Biochemist: The target is a DarT domain-containing protein from Enterococcus villorum.

Its sequence is: MIRNETDTLYHITKAMNVKSIEKYGLVGAFKARKLMEKETGGAICHFNNQTYNTLVKYAPDDLDIYRATFMFDKESSLKEELAPLVNDPCFLEIEASYLDKDCLKVCNSAIASRLMNYSKLDQEKLAVLYWKTAMPYEIYRSNKEKVLNIFERIGILYQPEYVYFKEIPSKHILNLNTNKRRKQENK

The starting minibinder is: MKFSEKDLELALFFVKNFEGLEELYKIFGGDPDDRPKDIMREFAEQLKDSDDPEGRRVYRELKRVLRR

The predicted pose of the binder on its target:
Amino acid sequence: MIRNETDTLYHITKAMNVKSIEKYGLVGAFKARKLMEKETGGAICHFNNQTYNTLVKYAPDDLDIYRATFMFDKESSLKEELAPLVNDPCFLEIEASYLDKDCLKVCNSAIASRLMNYSKLDQEKLAVLYWKTAMPYEIYRSNKEKVLNIFERIGILYQPEYVYFKEIPSKHILNLNTNKRRKQENK
Amino acid sequence: MKFSEKDLELALFFVKNFEGLEELYKIFGGDPDDRPKDIMREFAEQLKDSDDPEGRRVYRELKRVLRR
Repeated sequence: MIRNETDTLYHITKAMNVKSIEKYGLVGAFKARKLMEKETGGAICHFNNQTYNTLVKYAPDDLDIYRATFMFDKESSLKEELAPLVNDPCFLEIEASYLDKDCLKVCNSAIASRLMNYSKLDQEKLAVLYWKTAMPYEIYRSNKEKVLNIFERIGILYQPEYVYFKEIPSKHILNLNTNKRRKQENK
Repeated sequence: MKFSEKDLELALFFVKNFEGLEELYKIFGGDPDDRPKDIMREFAEQLKDSDDPEGRRVYRELKRVLRR
């Protein structure tokens, strides 16, 4: 039986952050940034600070941005695009089946990655649109190929990324357990 | 073939975001043309004969945005 009802999602972080994530889980980019100031860590979100702060500034009130974790699926080009940009990258694996689907949205990373290339006025419009065009995960999952086709046909650059507006306990991060198993097997 | 509930939710998403998608297209340097409206016309064609009350509601909203 093929399990194609849910996705394995990936979060990229610096390997130096893994011990903190084992202890606290994925607590969201805003809270994680404050923790990193105490532990001399790098950012654990894949956007630069200026981009992230702009997205947060224009986020709607009904989204819990302070707990947001940014992820991508196995088919995403973001895995290959982001790895060279993160020093000592580590990809954490999360099954979407463990997530509260009402708190999971699919957003357009192409807006975020290009945000700083535009005027301040357009940055505001793009940040608002990043959140306004966020799609509930279940709608995207049920229509993935059609969604990708529609954006391509419209001519809007679209690069899906998954944003989860709750903290993720470390027990739901698969390869933290896999790493422990590999150590035991190698002995 | 009946338009699924998930297809209706997708159509509604694009209807609700139509103006935002047009603005995004323009900011990203798109040429002026009717590409976003063409997608809305495709949804409308799929829904014009819907027996489902929600399908007829979405069709009405599609007609509204297409007349702008």

Structural biologist: Every structure and ranking here comes from computation, and no affinity has been measured.

Biochemist: What does Pro32Gly do to the starting binder?

Structural biologist: It ranks higher and becomes the best design so far. Position 32 lies in a binder loop, and neither proline nor glycine keeps steady contact with the target, so the contacts don't explain the gain. Glycine may let the loop adopt backbone angles that proline's ring forbids.

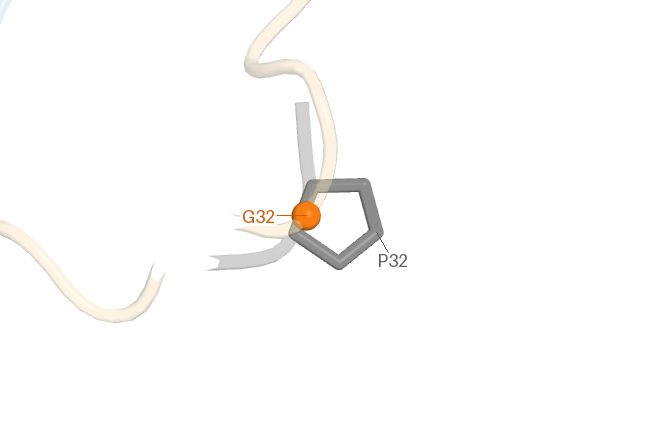
Pro32Gly has no target residue near enough to draw; close-ups show old side chains in gray, new ones in orange and target residues in blue. In every panel, a dashed line is a polar contact in that particular model; the text goes by what most predictions agree on, which may be fewer bonds.

Biochemist: With Gly32 in place, how does Leu10Ala/Phe14Arg/Phe43Leu fare?

Structural biologist: Far lower. In the binder's first helix, Leu10 rests against the target's Met135, Ile139, Asn143 and Lys146, and Phe14 against Ile150 and Phe151. Phe43, in the second helix, also meets Ile150. None of the replacements holds a steady contact, the binder shifts, and its Asp7 loses a salt bridge to the target's Lys146. Shrinking hydrophobic side chains and bringing a charge to this greasy surface probably both hurt.

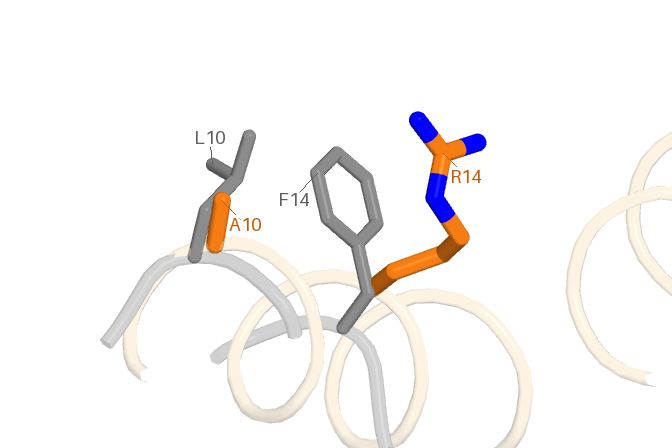
Leu10Ala and Phe14Arg appear in an overlay of the two binders, with no target residue near enough to draw.

Biochemist: And Asp7Tyr/Arg35Lys/Ile39Phe?

Structural biologist: The ranking is about the same, so the Pro32Gly design stays. Tyr7 lies against the target's Lys146, replacing the salt bridge. In the loop, Lys35 meets the target's Ile154 as arginine does, and in the second helix Phe39 keeps isoleucine's partners, Ile150, Arg153 and Ile154. Each replacement finds the same neighbors, which may explain the tolerance.

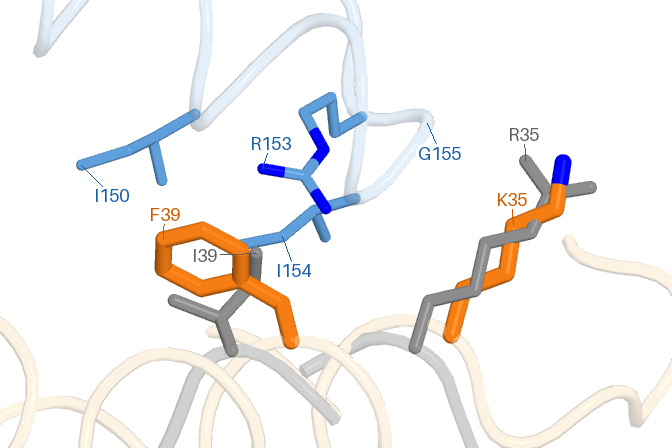
Ile39Phe and Arg35Lys are shown with the target's Ile150, Arg153, Ile154 and Gly155.

Biochemist: What happens with Leu10Gln/Ile27Met/Phe28Leu?

Structural biologist: That design ranks lower. Gln10 keeps the target's Asn143 and Lys146 but loses the nonpolar Met135 and Ile139. At the other end of the first helix, Met27 retains Asp122, Lys125 and Leu126 but lets go of Tyr118. Phe28 nestles among the target's Ile111, Tyr118, Ile156 and Leu157, whereas leucine only grazes that pocket. Binder residues 31 to 33 gain backbone hydrogen bonds to the target, but these apparently don't offset the thinner packing.

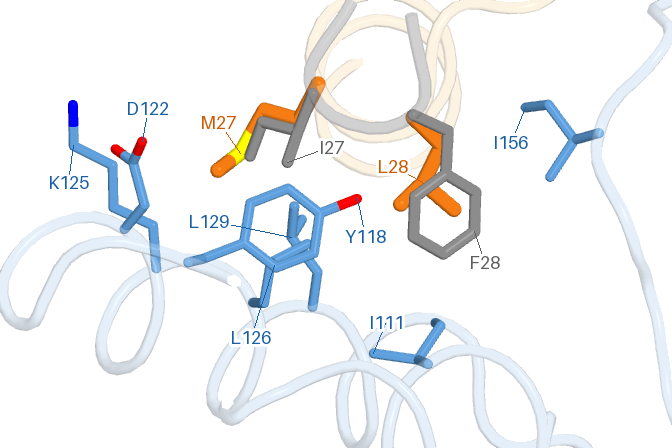
Ile27Met and Phe28Leu are shown near the target's Ile111, Tyr118, Asp122, Lys125, Leu126 and Ile156.

Biochemist: Suppose the mutations are Leu10Gln/Phe14Trp/Asn17Asp.

Structural biologist: Then it ranks much lower. Gln10 again gives up the target's Met135 and Ile139. Trp14 adds Met135 and Val147 to phenylalanine's partners, while Asp17, also in the first helix, trades asparagine's contact with Thr133 for a faint brush with Lys132. The larger ring touches more without rescuing the design. Glutamine at 10 is a recurring suspect, though it always comes with other changes.

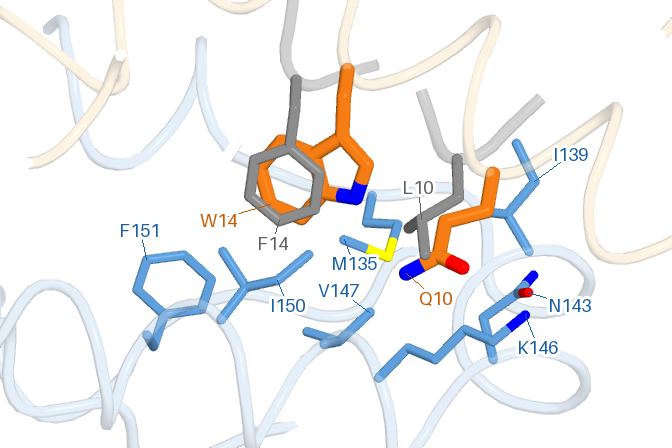
Leu10Gln and Phe14Trp are shown with the target's Met135, Ile139, Asn143, Lys146, Val147, Ile150 and Phe151.

Biochemist: What about Phe28Gln alone?

Structural biologist: It ranks about level and isn't carried forward. The ring's packing against the target's Ile111, Tyr118, Ile156 and Leu157 disappears, but glutamine hydrogen-bonds to the backbone of Leu157. That bond may compensate, so this pocket doesn't strictly need an aromatic residue.

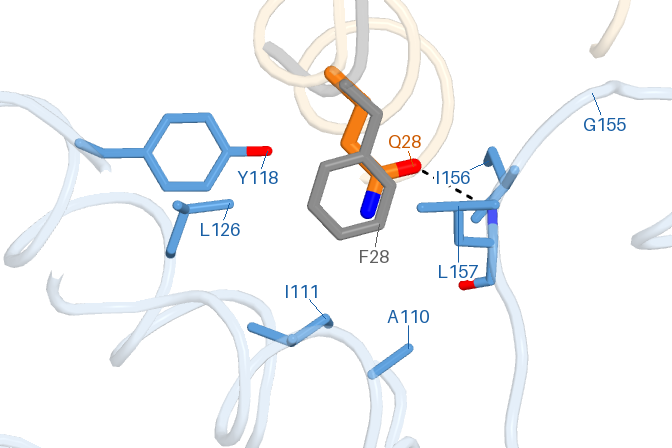
Phe28Gln is shown among the target's Ile111, Tyr118, Ile156 and Leu157.

Biochemist: How does Glu23Ala/Leu24Phe/Phe28Tyr compare?

Structural biologist: It falls far lower. Ala23 loses glutamate's salt bridge to the target's Lys125 and its contact with Leu129. Phe24 keeps leucine's Ile111 and Ile156 and adds Leu126 and Leu129. Tyr28 meets Arg114 and Leu157, leaving Ile111, Tyr118 and Ile156. Two enlarged side chains a helical turn apart may crowd each other, but the lost charge pair could matter too.

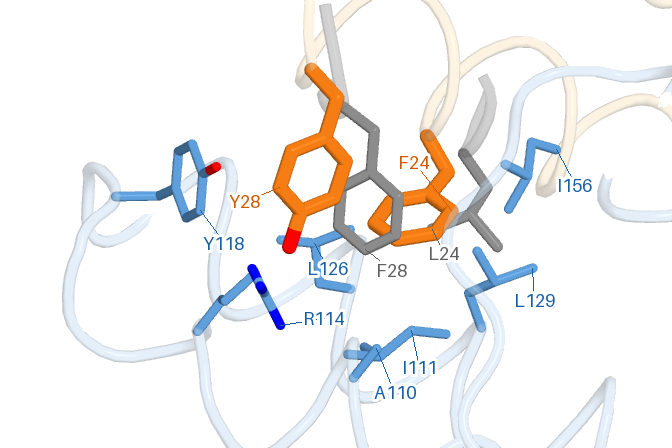
Phe28Tyr and Leu24Phe are shown with the target's Ile111, Arg114, Tyr118, Leu126, Leu129 and Ile156.

Biochemist: And the single mutation Phe13Tyr?

Structural biologist: Its rank hardly moves, and Phe13 stays. This first-helix ring lies on the target's Thr133, Ala134 and Met135. Tyrosine keeps Thr133 and Met135, loses Ala134 and hydrogen-bonds to the Thr133 backbone, which looks like an even trade.

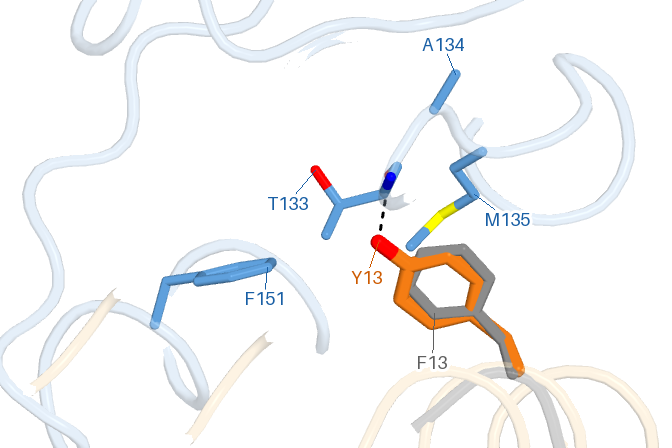
Phe13Tyr is shown beside the target's Thr133, Ala134, Met135 and Phe151.

Biochemist: Where does Lys6Arg/Leu21Arg/Phe28Leu land?

Structural biologist: Far lower, and the prediction cannot place the binder reliably. In the best design so far, Lys6 touches the target's Ser142, Leu21 sits against Phe151 and Ile156, and Phe28 occupies the Ile111 pocket. A long, charged arginine at 21 plausibly suits its hydrophobic neighbors poorly, but there are no dependable new contacts to check.

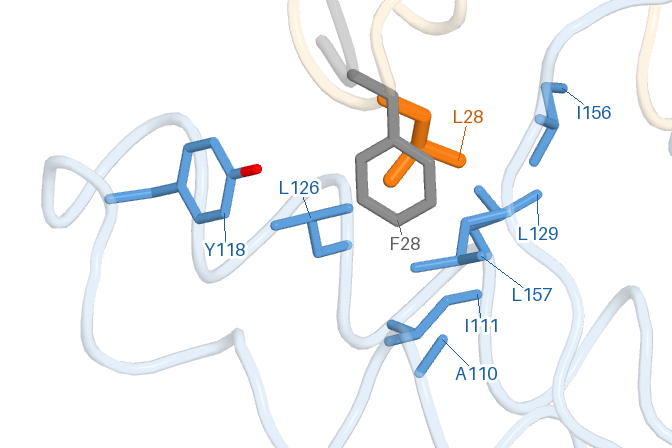
Phe28Leu is shown with the target's Ile111, Tyr118, Leu126, Ile156 and Leu157.

Biochemist: What does Lys6Ala do by itself?

Structural biologist: It leaves the ranking essentially unchanged, so Pro32Gly remains the best design so far. Near the start of the first helix, alanine loses lysine's contact with the target's Ser142 but makes a backbone hydrogen bond to Asn143. That needs no long side chain, so the lysine seems dispensable.

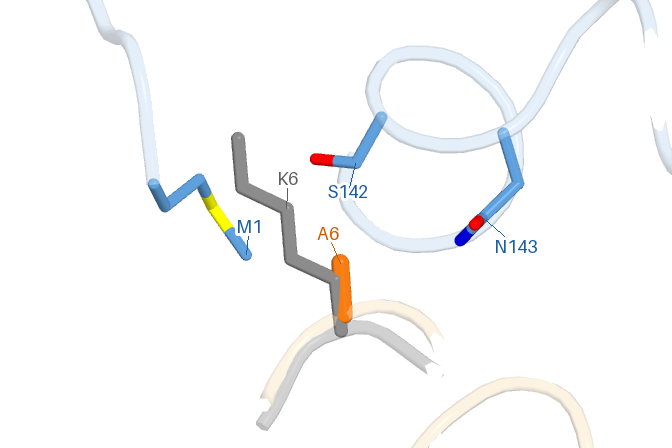
Lys6Ala is shown near the target's Ser142 and Asn143.

Biochemist: And Lys6Ala/Phe14Tyr/Leu21Gln?

Structural biologist: This ranks higher, and all three mutations join Gly32 in the best design so far. Ala6 bonds to the target's Asn143 through its backbone. Tyr14 keeps Ile150 but loses Phe151, and Gln21 merely skims Thr133 and Phe151, where leucine packs against Phe151 and Ile156. Elsewhere, the binder's Phe13 trades Thr133 for Pro136, Phe28 gains Ala110 and Arg114, and Glu23 loses its salt bridge to Lys125.

Biochemist: Which mutation is responsible?

Structural biologist: That can't be assigned. Lys6Ala alone makes little difference, which points to the other two or the combination. Both lose packing, so their own contacts don't explain the gain. A subtle reseating of the helix might.

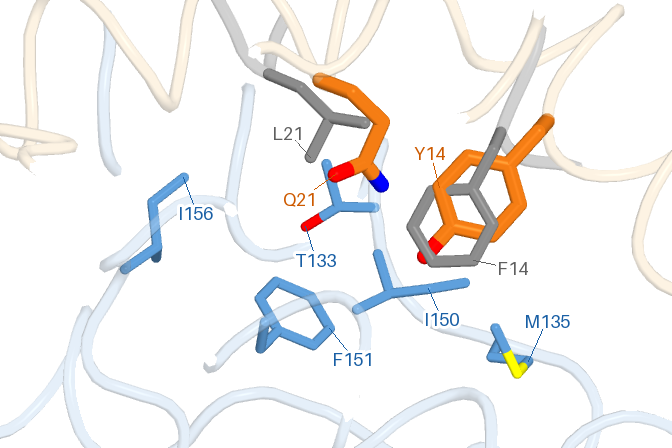
Phe14Tyr and Leu21Gln are shown with the target's Thr133, Met135, Ile150, Phe151 and Ile156.

Biochemist: From that design, what comes of Phe13Met/Tyr14Val/Glu19Met?

Structural biologist: A much lower rank, with no trustworthy binding position. In the parent, Phe13 covers the target's Ala134, Met135 and Pro136, and Tyr14 meets Ile150, while Glu19, in the same helix, has no steady partner. Removing two adjacent rings probably takes away too much packing, and valine is also a poorer helix former.

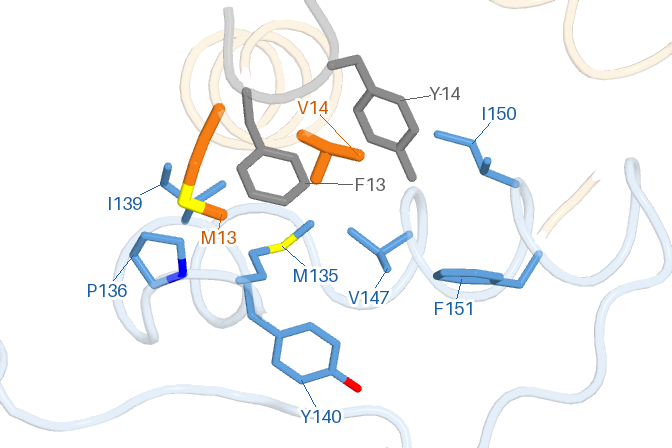
Phe13Met and Tyr14Val appear in an overlay with the target's Met135, Pro136, Ile139, Val147, Ile150 and Phe151.

Biochemist: How does Phe13Tyr do in this background?

Structural biologist: Here it ranks far lower. Tyrosine again hydrogen-bonds to the target's Thr133 backbone and packs against Thr133 and Met135, but now it forfeits Pro136 as well as Ala134. Perhaps the hydroxyl draws the ring out of a better seat, though that is a small contact change for so large a drop. A mutation that is neutral in one background can be costly in another.

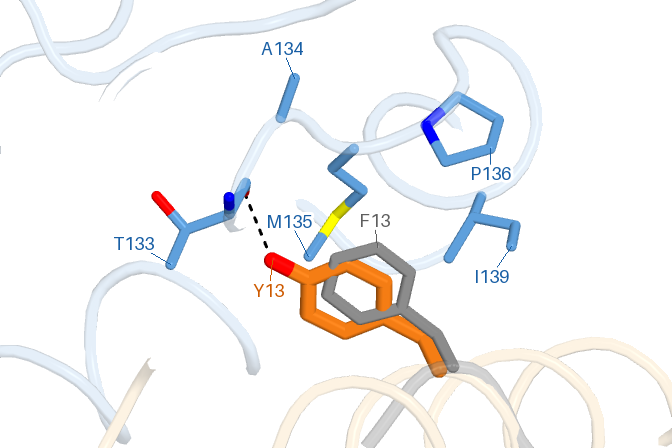
Phe13Tyr is shown with the target's Thr133, Ala134, Met135, Pro136 and Ile139.

Biochemist: What about Leu24Val/Asp31Ser/Gly32Tyr?

Structural biologist: The rank is far lower, and the binder's placement is uncertain. In the best design so far, Leu24 packs against the target's Ile111, Leu129 and Ile156. The loop's Asp31 makes backbone hydrogen bonds with the target's Ile154 and Gly155, and Gly32 with Ile154. Valine may be too short for its site, and replacing glycine may disfavor the loop shape behind those bonds.

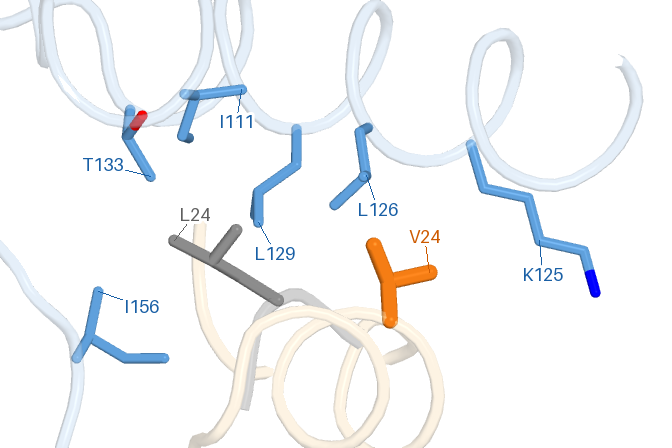
Leu24Val is shown among the target's Ile111, Leu126, Leu129 and Ile156.

Biochemist: And with Asp7Arg/Phe13Tyr/Tyr25Asn?

Structural biologist: It ranks far lower. The binder sits differently, and none of the new residues keeps steady contact. Arg7 puts a positive charge where aspartate pairs with the target's Lys146, and Asn25 removes a first-helix ring that lies on Ile154 and Ile156. Either could hurt, but Phe13Tyr alone already causes a large drop in this background.

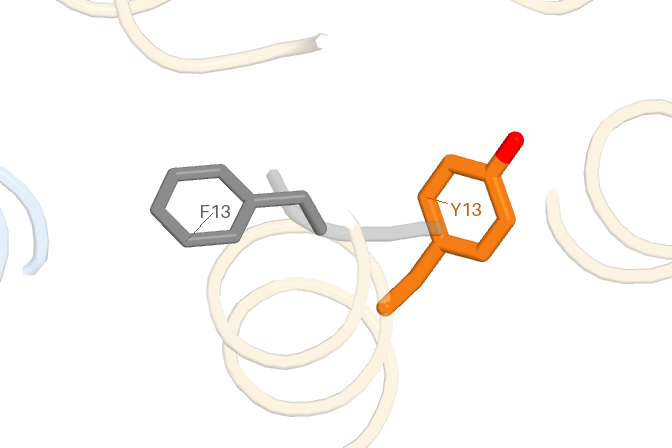
Phe13Tyr appears in an overlay of the two binders, with no target residue near enough to draw.

Biochemist: How does Glu19Tyr/Leu24Phe/Tyr25Phe turn out?

Structural biologist: Much lower, without a reliable model of the complex. Glu19 has no steady contact to lose, and Phe25 retains the ring that meets the target's Ile154 and Ile156, minus its hydroxyl. Phe24 may be too bulky among Ile111, Leu129 and Ile156. Both designs carrying it drop sharply, though neither isolates it.

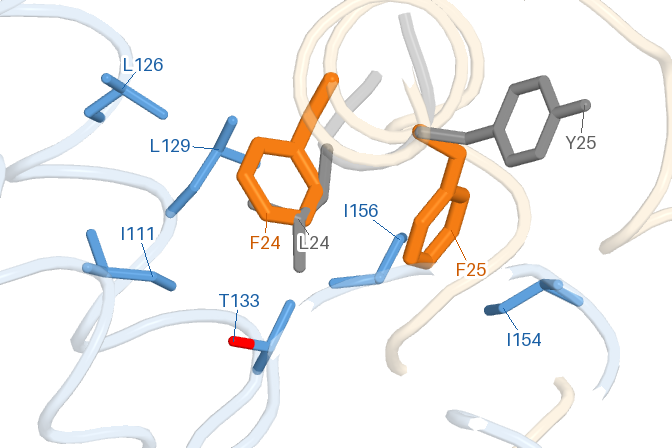
Leu24Phe and Tyr25Phe appear in an overlay with the target's Ile111, Leu126, Leu129, Ile154 and Ile156.

Biochemist: What is the result for Leu10Phe/Glu19Asn/Glu23Asp?

Structural biologist: It ranks far lower, with no dependable docking arrangement. Leu10 fits among the target's Met135, Asn143, Lys146 and Val147, where a rigid ring may not. Aspartate at 23 may fall short of glutamate's partner, Leu129. Asparagine and aspartate also favor helices less than glutamate, so even position 19 could contribute.

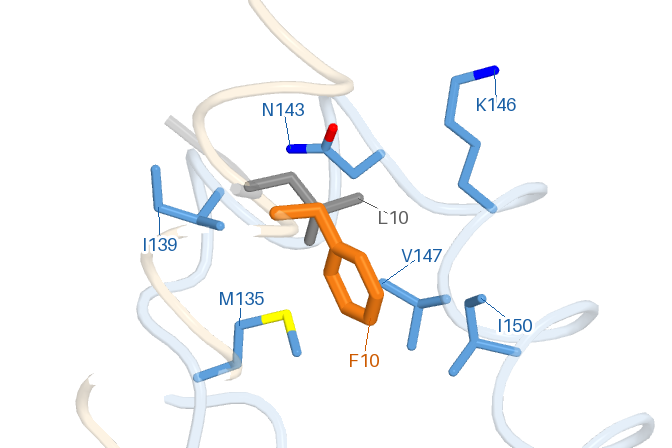
Leu10Phe is shown with the target's Met135, Ile139, Asn143, Lys146, Val147 and Ile150.

Biochemist: Which design is best overall?

Structural biologist: The one carrying Lys6Ala/Phe14Tyr/Leu21Gln/Pro32Gly. It ranks far higher than the start, and its interface is confidently predicted.

Its sequence is: MKFSEADLELALFYVKNFEGQEELYKIFGGDGDDRPKDIMREFAEQLKDSDDPEGRRVYRELKRVLRR

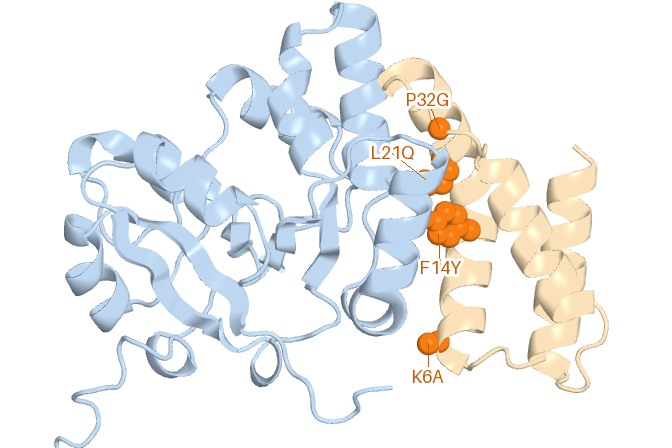
The final complex shows the target in pale blue, the binder in pale orange and the side chains that differ from the start as orange spheres.

Biochemist: So what does this target want from a binder?

Structural biologist: The predictions favor a helix with well-fitted hydrophobic side chains: leucine at 10 against the target's Met135 and Val147, phenylalanine at 13 over Met135 and Pro136, and tyrosine at 14 on Ile150, in combination with Ala6 and Gln21. Further along, the binder's Leu24, Tyr25, Ile27 and Phe28 cover the surface formed by Ile111, Leu126, Leu129, Ile154 and Ile156. Glutamine can stand in at 28, at least in the earlier background.

They also favor glycine at 32, in a loop that pairs its backbone with the target's Arg153 to Gly155, followed by Pro36 and Ile39 against Ile154. The binder's Asp7 forms a salt bridge with Lys146, and Asp34 and Glu42 with Arg153, although the Asp7 pair seems replaceable.

The changes to avoid are tyrosine at 13 in the final background and, more tentatively because they come in groups, resizing Leu10 or Leu24, making position 10 polar, putting arginine at 14 or 21, and adding bulk at 32.